# Mutating a minibinder against a DinB-like protein

The target was a DinB-like domain-containing protein from unclassified Chloroflexota.

Target sequence: MPNPLVQALIAHFDSVFEGPNGDYPAVLEALSGISVTQALWKPLPKQNSIWQIVEHLIASKEWQIDMLKQGQAASPVWTDHSGDEIEWQAALGQLRDAHHRLKLALAQVSEDELLTIPVAEWNRTLLELILSSGPAHEAHHAGQIDYLKGLQAK

Starting binder sequence: MSRETLKKFALALLRVLVYEFSPSGGPSEEEDEALEKIVEKLIDIVETSDIDEDSFVKIARKEIDENFPDLADNPFAVSIIKTIYAAMKLSRR

Predicted starting complex, target first:
């Protein structure tokens, strides 16, 4: 069984990603029912689509996994994406898989490891880094996804 | 688990809230001192009472509002506070 801090941390990550939390849309709640057409839509040429946000979230979860396991990671990037419904559903599967693997990585980390400063120049604990890049970042993007979905429902 | 570790964990959660949602972009030394005082008070409340989550959230939001008025109404702040409460309650047992 993970220690109490890691238990609470994992529950926090799940509340933001899977929900429900009662306060704002979770990532998976925001993504519910989105077709590939909706996922590819951009409100303006330089605005990110929902699919781009999903791929960015995948990259961000991979960054968090690497930071937890190795104390270093390549920065997540924004990429352009296109494809059909099968590829869209595969991307959603990859997102859920990345979250599952992130939870496995969290369950293996100690309290002491979370309080280390893995990159001296940033002067932030590992815990702060994964909270900023994970739950805080995901809550922001879930709102963006929900808004983009709402614009298309009309 | 030690009080010091619990304090550092709760402080990290509140520091993230300031970093991501405060106009200042990150806690100053004075802001960190305020966050530490908030965490100490919240630990004391959980250690000395059987406070429920809803009551804890109300108190924590009030403490945050006094020092960081832009953050207290943020729905993500409630999520952070609930996480702090869970960690503190699990650590007692």
């Amino acid at each position: 069984m993970p220690n109490p801090l890691v238990q609470a941390l994992i529950a926090h990550f799940d509340s933001v990603f899977e929900g429900p939390n009662g306060d704002y849309p979770a990532v998976l709640e925001a993504l519910s029912g989105i077709s590939v057409t909706q996922a590819l839509w951009k409100p303006l040429p330089k605005q990110n689509s929902i699919w781009q946000i999903v791929e960015h979230l995948i990259a961000s979860k991979e960054w968090q996994i690497d930071m937890l396991k190795q104390g270093q990671a390549a920065s997540p990037v924004w990429t352009d994406h296109s494809g059909d419904e099968i590829e869209w559903q595969a991307a959603l599967g990859q997102l859920r898989d990345a979250h599952h693997r992130l939870k496995l990585a969290l369950a293996q980390v100690s309290e002491d490891e979370l309080l280390t400063i893995p990159v001296a120049e940033w002067n932030r604990t590992l815990l702060e880094l994964i909270l900023s890049s994970g739950p805080a970042h995901e809550a922001h993007h879930a709102g963006q996804i929900d808004y983009l979905k709402g614009l298309q429902a009309k | 688990m030690s009080r010091e570790t619990l304090k550092k964990f709760a402080l990290a959660l509140l520091r993230v809230l300031v970093y991501e949602f405060s106009p200042s972009g990150g806690p100053s030394e004075e802001e960190d001192e305020a966050l530490e005082k908030i965490v100490e008070k919240l630990i004391d409340i959980v250690e000395t009472s059987d406070i429920d989550e809803d009551s804890f959230v109300k108190i924590a939001r009030k403490e945050i509002d006094e020092n960081f008025p832009d953050l207290a109404d943020n729905p993500f702040a409630v999520s952070i506070i609930k996480t702090i409460y869970a960690a503190m309650k699990l650590s007692r047992r």

Every structure and every effect on binding described here was predicted by computer, not measured.

## Round 1: P75L and A87H

Both mutations fell in helix 4 of the starting design, the first baseline. P75 rested against target D23 and Y24, while A87 only grazed target L5 and A8.

By the score, the pair was far inferior, and it was dropped. H87 reached target P4 and L5, but L75 kept only Y24, and binder V78 and S79 lost their packing against the same target loop. Replacing a rigid proline may have unsettled that patch, although the bulkier histidine could also have been responsible.

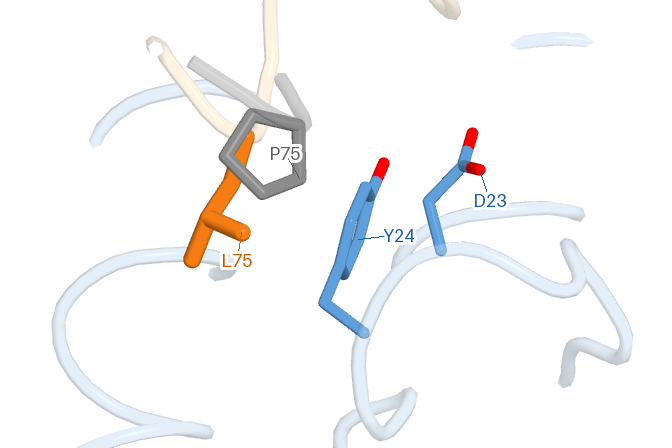
P75L beside target D23 and Y24, with the old side chain in gray, the new one in orange and target residues in blue. The close-ups each come from a single predicted structure, whose polar contacts are dashed; a bond that most other predictions lack is treated as absent in the text.

## Round 2: T5G and V16A

In helix 1, T5 touched target E111, and V16 lay against target E128 and L131.

This variant scored as inferior, so the baseline stayed. G5 hardly reached the target. A16 contacted target L131 and S132, while binder E20 lost its hydrogen bond to S132. Either truncation could have removed useful packing, and glycine also tends to destabilize helices.

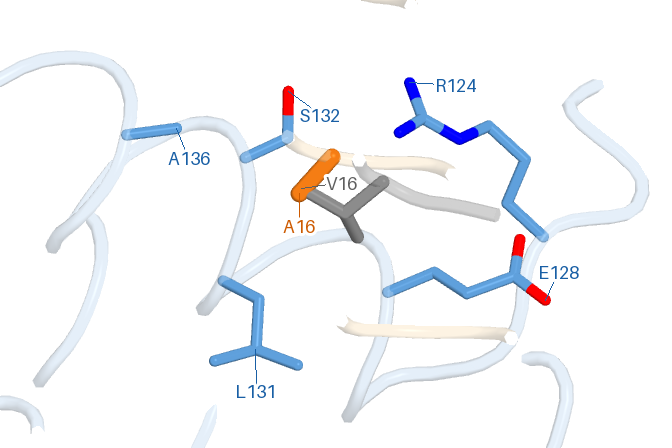
V16A with target E128, L131 and S132.

## Round 3: K8T and F9Y

These helix 1 neighbors both faced leucines: K8 met target L115, and F9 sat among target L5, L9 and L127.

The result was far inferior by the score and was discarded. T8 made only glancing contact. Y9 gave up L127, reached target A8 and L131, and hydrogen-bonded to target H12, which lost its packing with binder F76. The hydroxyl may have drawn the ring out of a good hydrophobic site, though its effect was not separated from that of K8T.

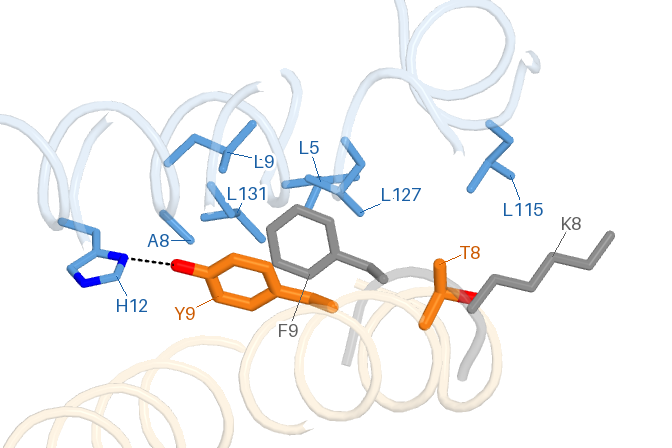
F9Y and K8T with target L5, L9, H12, L115 and L127.

## Round 4: K8Y and F21L

Binder K8 leaned on target L115, whereas F21, farther along helix 1, just brushed target A136.

The score placed this pair far below the baseline, and neither mutation was kept. Y8 still touched L115, L21 had no stable target contact, and binder V16 lost target E128. These modest changes did not explain so large a drop.

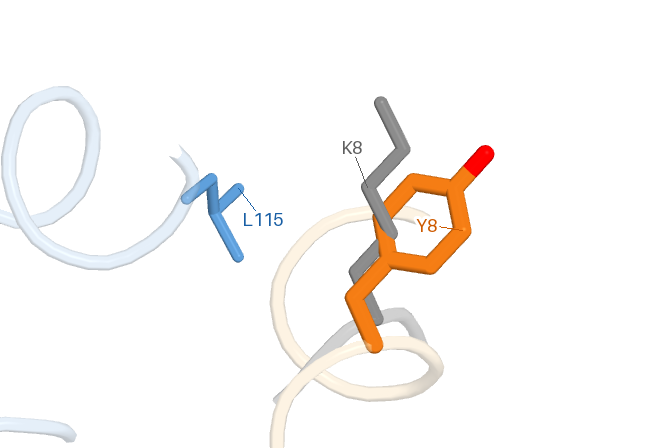
K8Y next to target L115.

## Round 5: F76V

The ring of F76, in helix 4, was surrounded by target H12, Y24, P135, A136 and A139.

Valine proved inferior by the score, and phenylalanine stayed. V76 retained only Y24 and A139, and binder T83 lost contact with target A8. As a lone mutation, this was easier to interpret: a short, branched side chain probably could not fill the space that the ring had occupied.

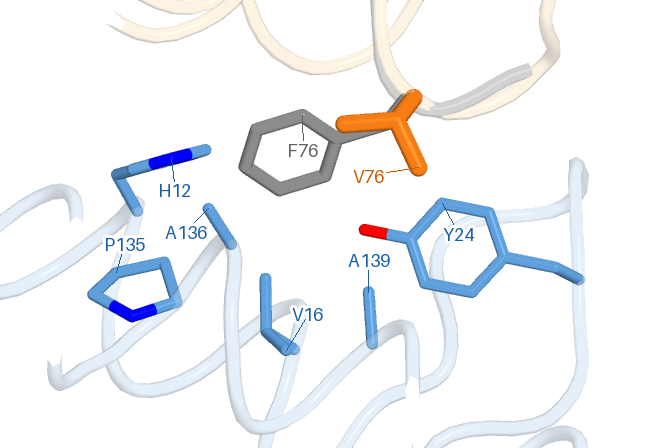
F76V among target H12, Y24, P135, A136 and A139.

## Round 6: E20L and P75Q

E20 in helix 1 hydrogen-bonded to target S132 and packed against it and A136. P75 in helix 4 contacted target D23 and Y24.

Far inferior by the score, the double mutant was set aside. It could not be placed reliably on the target, so there were no new contacts to interpret. Leucine's inability to form the side-chain hydrogen bond was one plausible cause, and the loss of proline another.

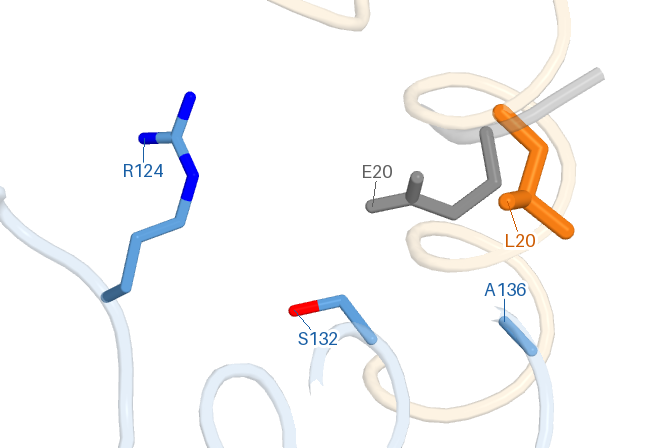
E20L with target R124, S132 and A136.

## Round 7: M1G

M1, in the loop at the binder's N terminus, lay against target L5.

Glycine was superior by the score, and M1G entered the baseline. G1 only skimmed target E111, and no contacts changed elsewhere, leaving the gain largely unexplained. Perhaps holding a flexible terminal methionine in place had cost more than its contact returned.

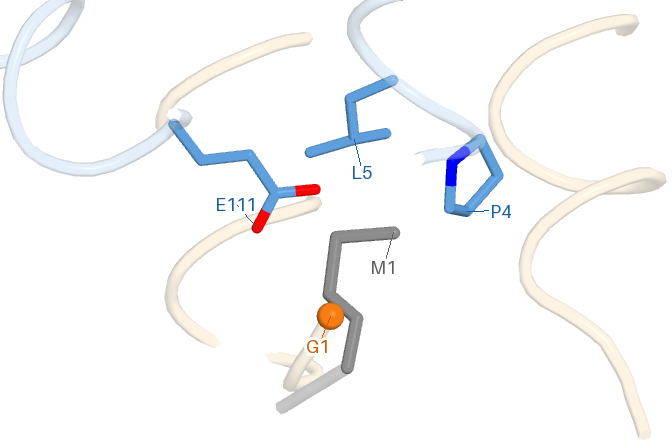
M1G near target P4, L5 and E111.

## Round 8: V16L and T83A

Binder V16 contacted target E128 and L131 from helix 1. In helix 4, T83 packed against target A8 and H12 and hydrogen-bonded to the histidine.

Against the new baseline, this combination scored as far inferior and was rejected. A83 still touched H12 but had no hydroxyl to bond with it. L16 met target L131, S132 and A136, while binder E20 lost its bond to S132 and binder R15 its packing on target E128. The same losses had accompanied V16A, suggesting that valine's size suited its neighbors, though neither round isolated position 16.

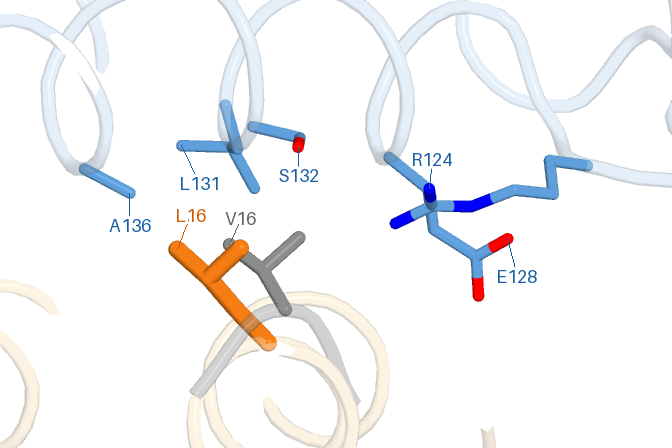
V16L with target E128, L131, S132 and A136.

## Round 9: T5L and E20P

Near opposite ends of helix 1, T5 touched target E111, and E20 engaged target S132 and A136.

The baseline held, since the variant was far inferior by the score. The new leucine reached target L5, E111 and L115, and P20 made a backbone hydrogen bond to S132. Binder S22 and P23 gained contacts, but binder Y19 left target R124, and the salt bridge from binder K82 to target D23 disappeared. Proline lacks the amide hydrogen that a helix uses, so it may have distorted helix 1 and shifted the binder.

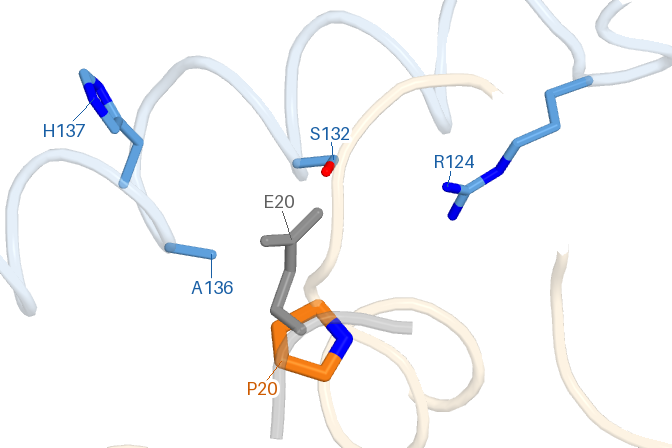
E20P beside target R124, S132, A136 and H137.

## Round 10: A12M

The methyl group of A12, midway along helix 1, sat against target L127.

Methionine was far inferior by the score and was not retained. No dependable bound arrangement emerged. The likeliest reading was that the helix approached the target too closely here to accommodate a long side chain.

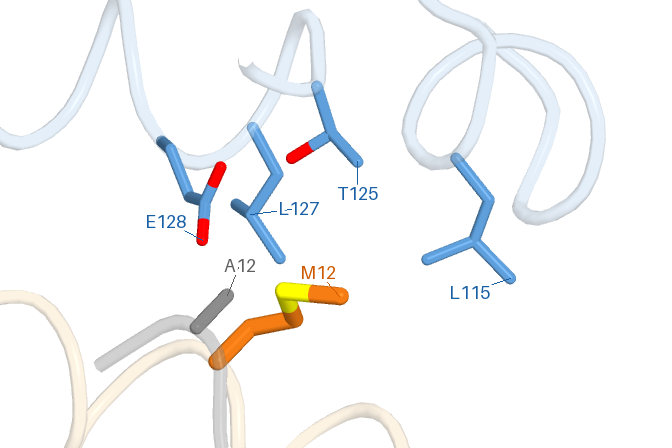
A12M with target L115, T125, L127 and E128.

## Round 11: S91Y

Late in helix 4, S91 made only marginal contact with target P4 and L5.

The score was essentially unchanged, and the baseline kept serine. Y91 packed against both residues and hydrogen-bonded to target E111. At this probably exposed edge, the added interactions may only have repaid the cost of displacing water and ordering the ring.

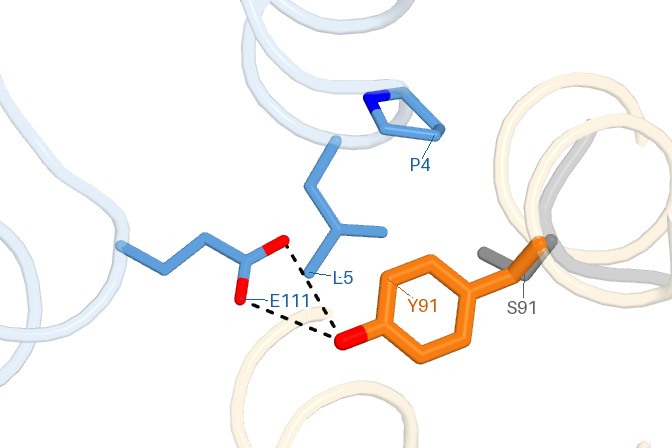
S91Y alongside target P4, L5 and E111.

## Round 12: L71V and F76Y

L71 lay in a binder loop with no persistent target contact. F76 occupied the site formed by target H12, Y24, P135, A136 and A139.

Together the mutations were superior by the score, and both joined M1G in the baseline. V71 remained out of contact. Y76 exchanged Y24 for target V16, kept the ring's other partners and hydrogen-bonded to H12. Binder S79 gained a backbone hydrogen bond to that histidine, and binder A12 and L13 gained packing on target E128 and L127, respectively. Tyrosine plausibly helped by keeping the bulk that valine had lacked while adding a polar partner for H12, but a contribution from L71V could not be excluded.

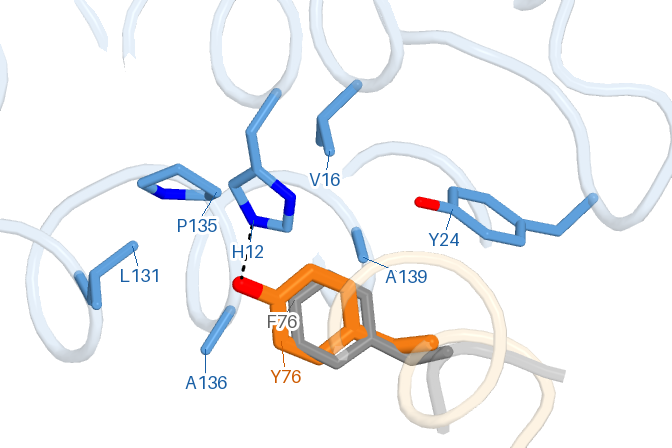
F76Y among target H12, V16, Y24, P135, A136 and A139.

## Round 13: P75M and L90S

In helix 4 of the updated baseline, P75 touched target Y24 and L90 touched target P4.

This pair scored about level with the baseline and was not adopted. M75 contacted target D23 instead, while S90 scarcely reached P4. Either both positions were tolerant or the effects canceled, which cautioned against blaming rounds 1 and 6 simply on the loss of proline.

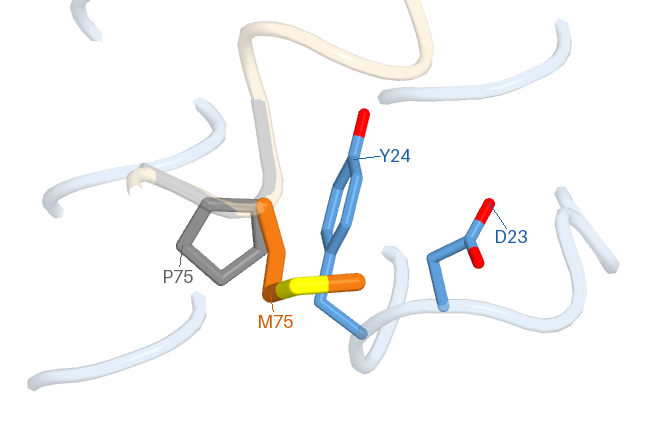
P75M beside target D23 and Y24.

## Round 14: L13I

From helix 1, L13 nestled against target L127 and L131.

Its isomer was inferior by the score, so leucine remained. I13 kept only L131, and binder S79 lost its backbone bond to target H12. Isoleucine branches closer to the backbone, and that shape probably spanned the two target leucines less well.

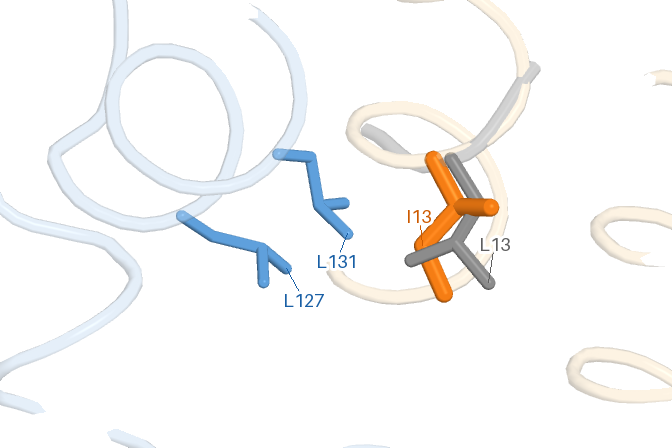
L13I with target L127 and L131.

## Round 15: L13W

The same binder leucine, in contact with target L127 and L131, was changed to tryptophan.

By the score, the mutant was inferior, leaving the baseline intact. W13 packed against target A8, L9 and L131 and hydrogen-bonded to target H12, but lost L127. Binder Y76 lost target V16, and binder S79 again lost its backbone bond to H12. Both replacements at position 13 thus gave up L127 and the S79 bond, suggesting that fit mattered more than bulk.

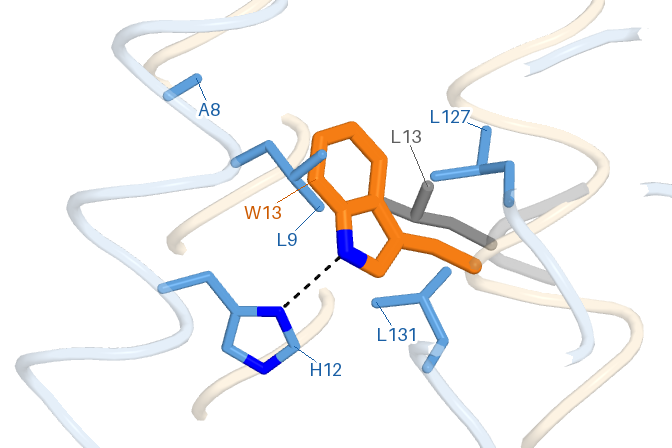
L13W with target A8, L9, H12, L127 and L131.

## The resulting design

The best design carried M1G, L71V and F76Y and was far superior to the start by the score. Its interface was predicted with confidence, and in this model the backbone of G1 hydrogen-bonded to target E111.

Final binder sequence: GSRETLKKFALALLRVLVYEFSPSGGPSEEEDEALEKIVEKLIDIVETSDIDEDSFVKIARKEIDENFPDVADNPYAVSIIKTIYAAMKLSRR

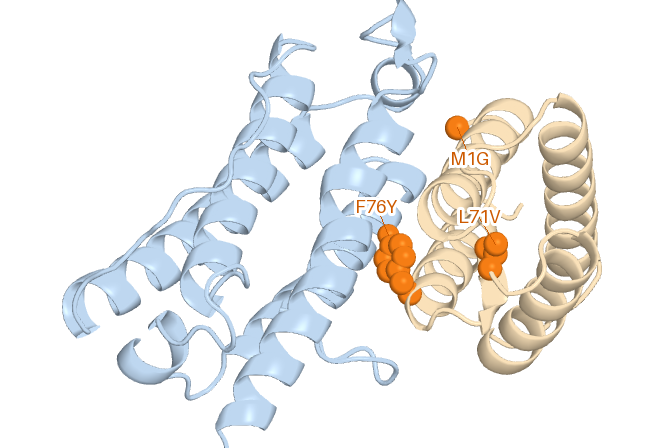
The whole final complex, with the target in pale blue, the binder in pale orange and side chains that differ from the start as orange spheres.

## What this target wants from a binder

The predictions favored a closely fitted hydrophobic face on helix 1: phenylalanine at 9, a small alanine at 12, leucine at 13 and probably valine at 16, together covering target L5, L9, L127 and L131. Around them, binder K8 lay on target L115, R15 formed a salt bridge with target E128, and E20 hydrogen-bonded to target S132.

On helix 4, they favored an aromatic ring at 76, with tyrosine in the best design. Small hydroxyl-bearing residues at 79 and 83 supplied hydrogen bonds around target H12 and Y24, and K82 paired with target D23. Glycine was preferred to methionine at the binder's N terminus, while positions 90 and 91 appeared more forgiving.

The predictions argued against lengthening residue 12, reshaping residue 13 or shrinking residue 76. Less certainly, because those mutations came in pairs, they also argued against replacing binder K8, F9, V16, E20 or T83. Extra contacts alone did not ensure better predicted binding, especially when they displaced existing ones.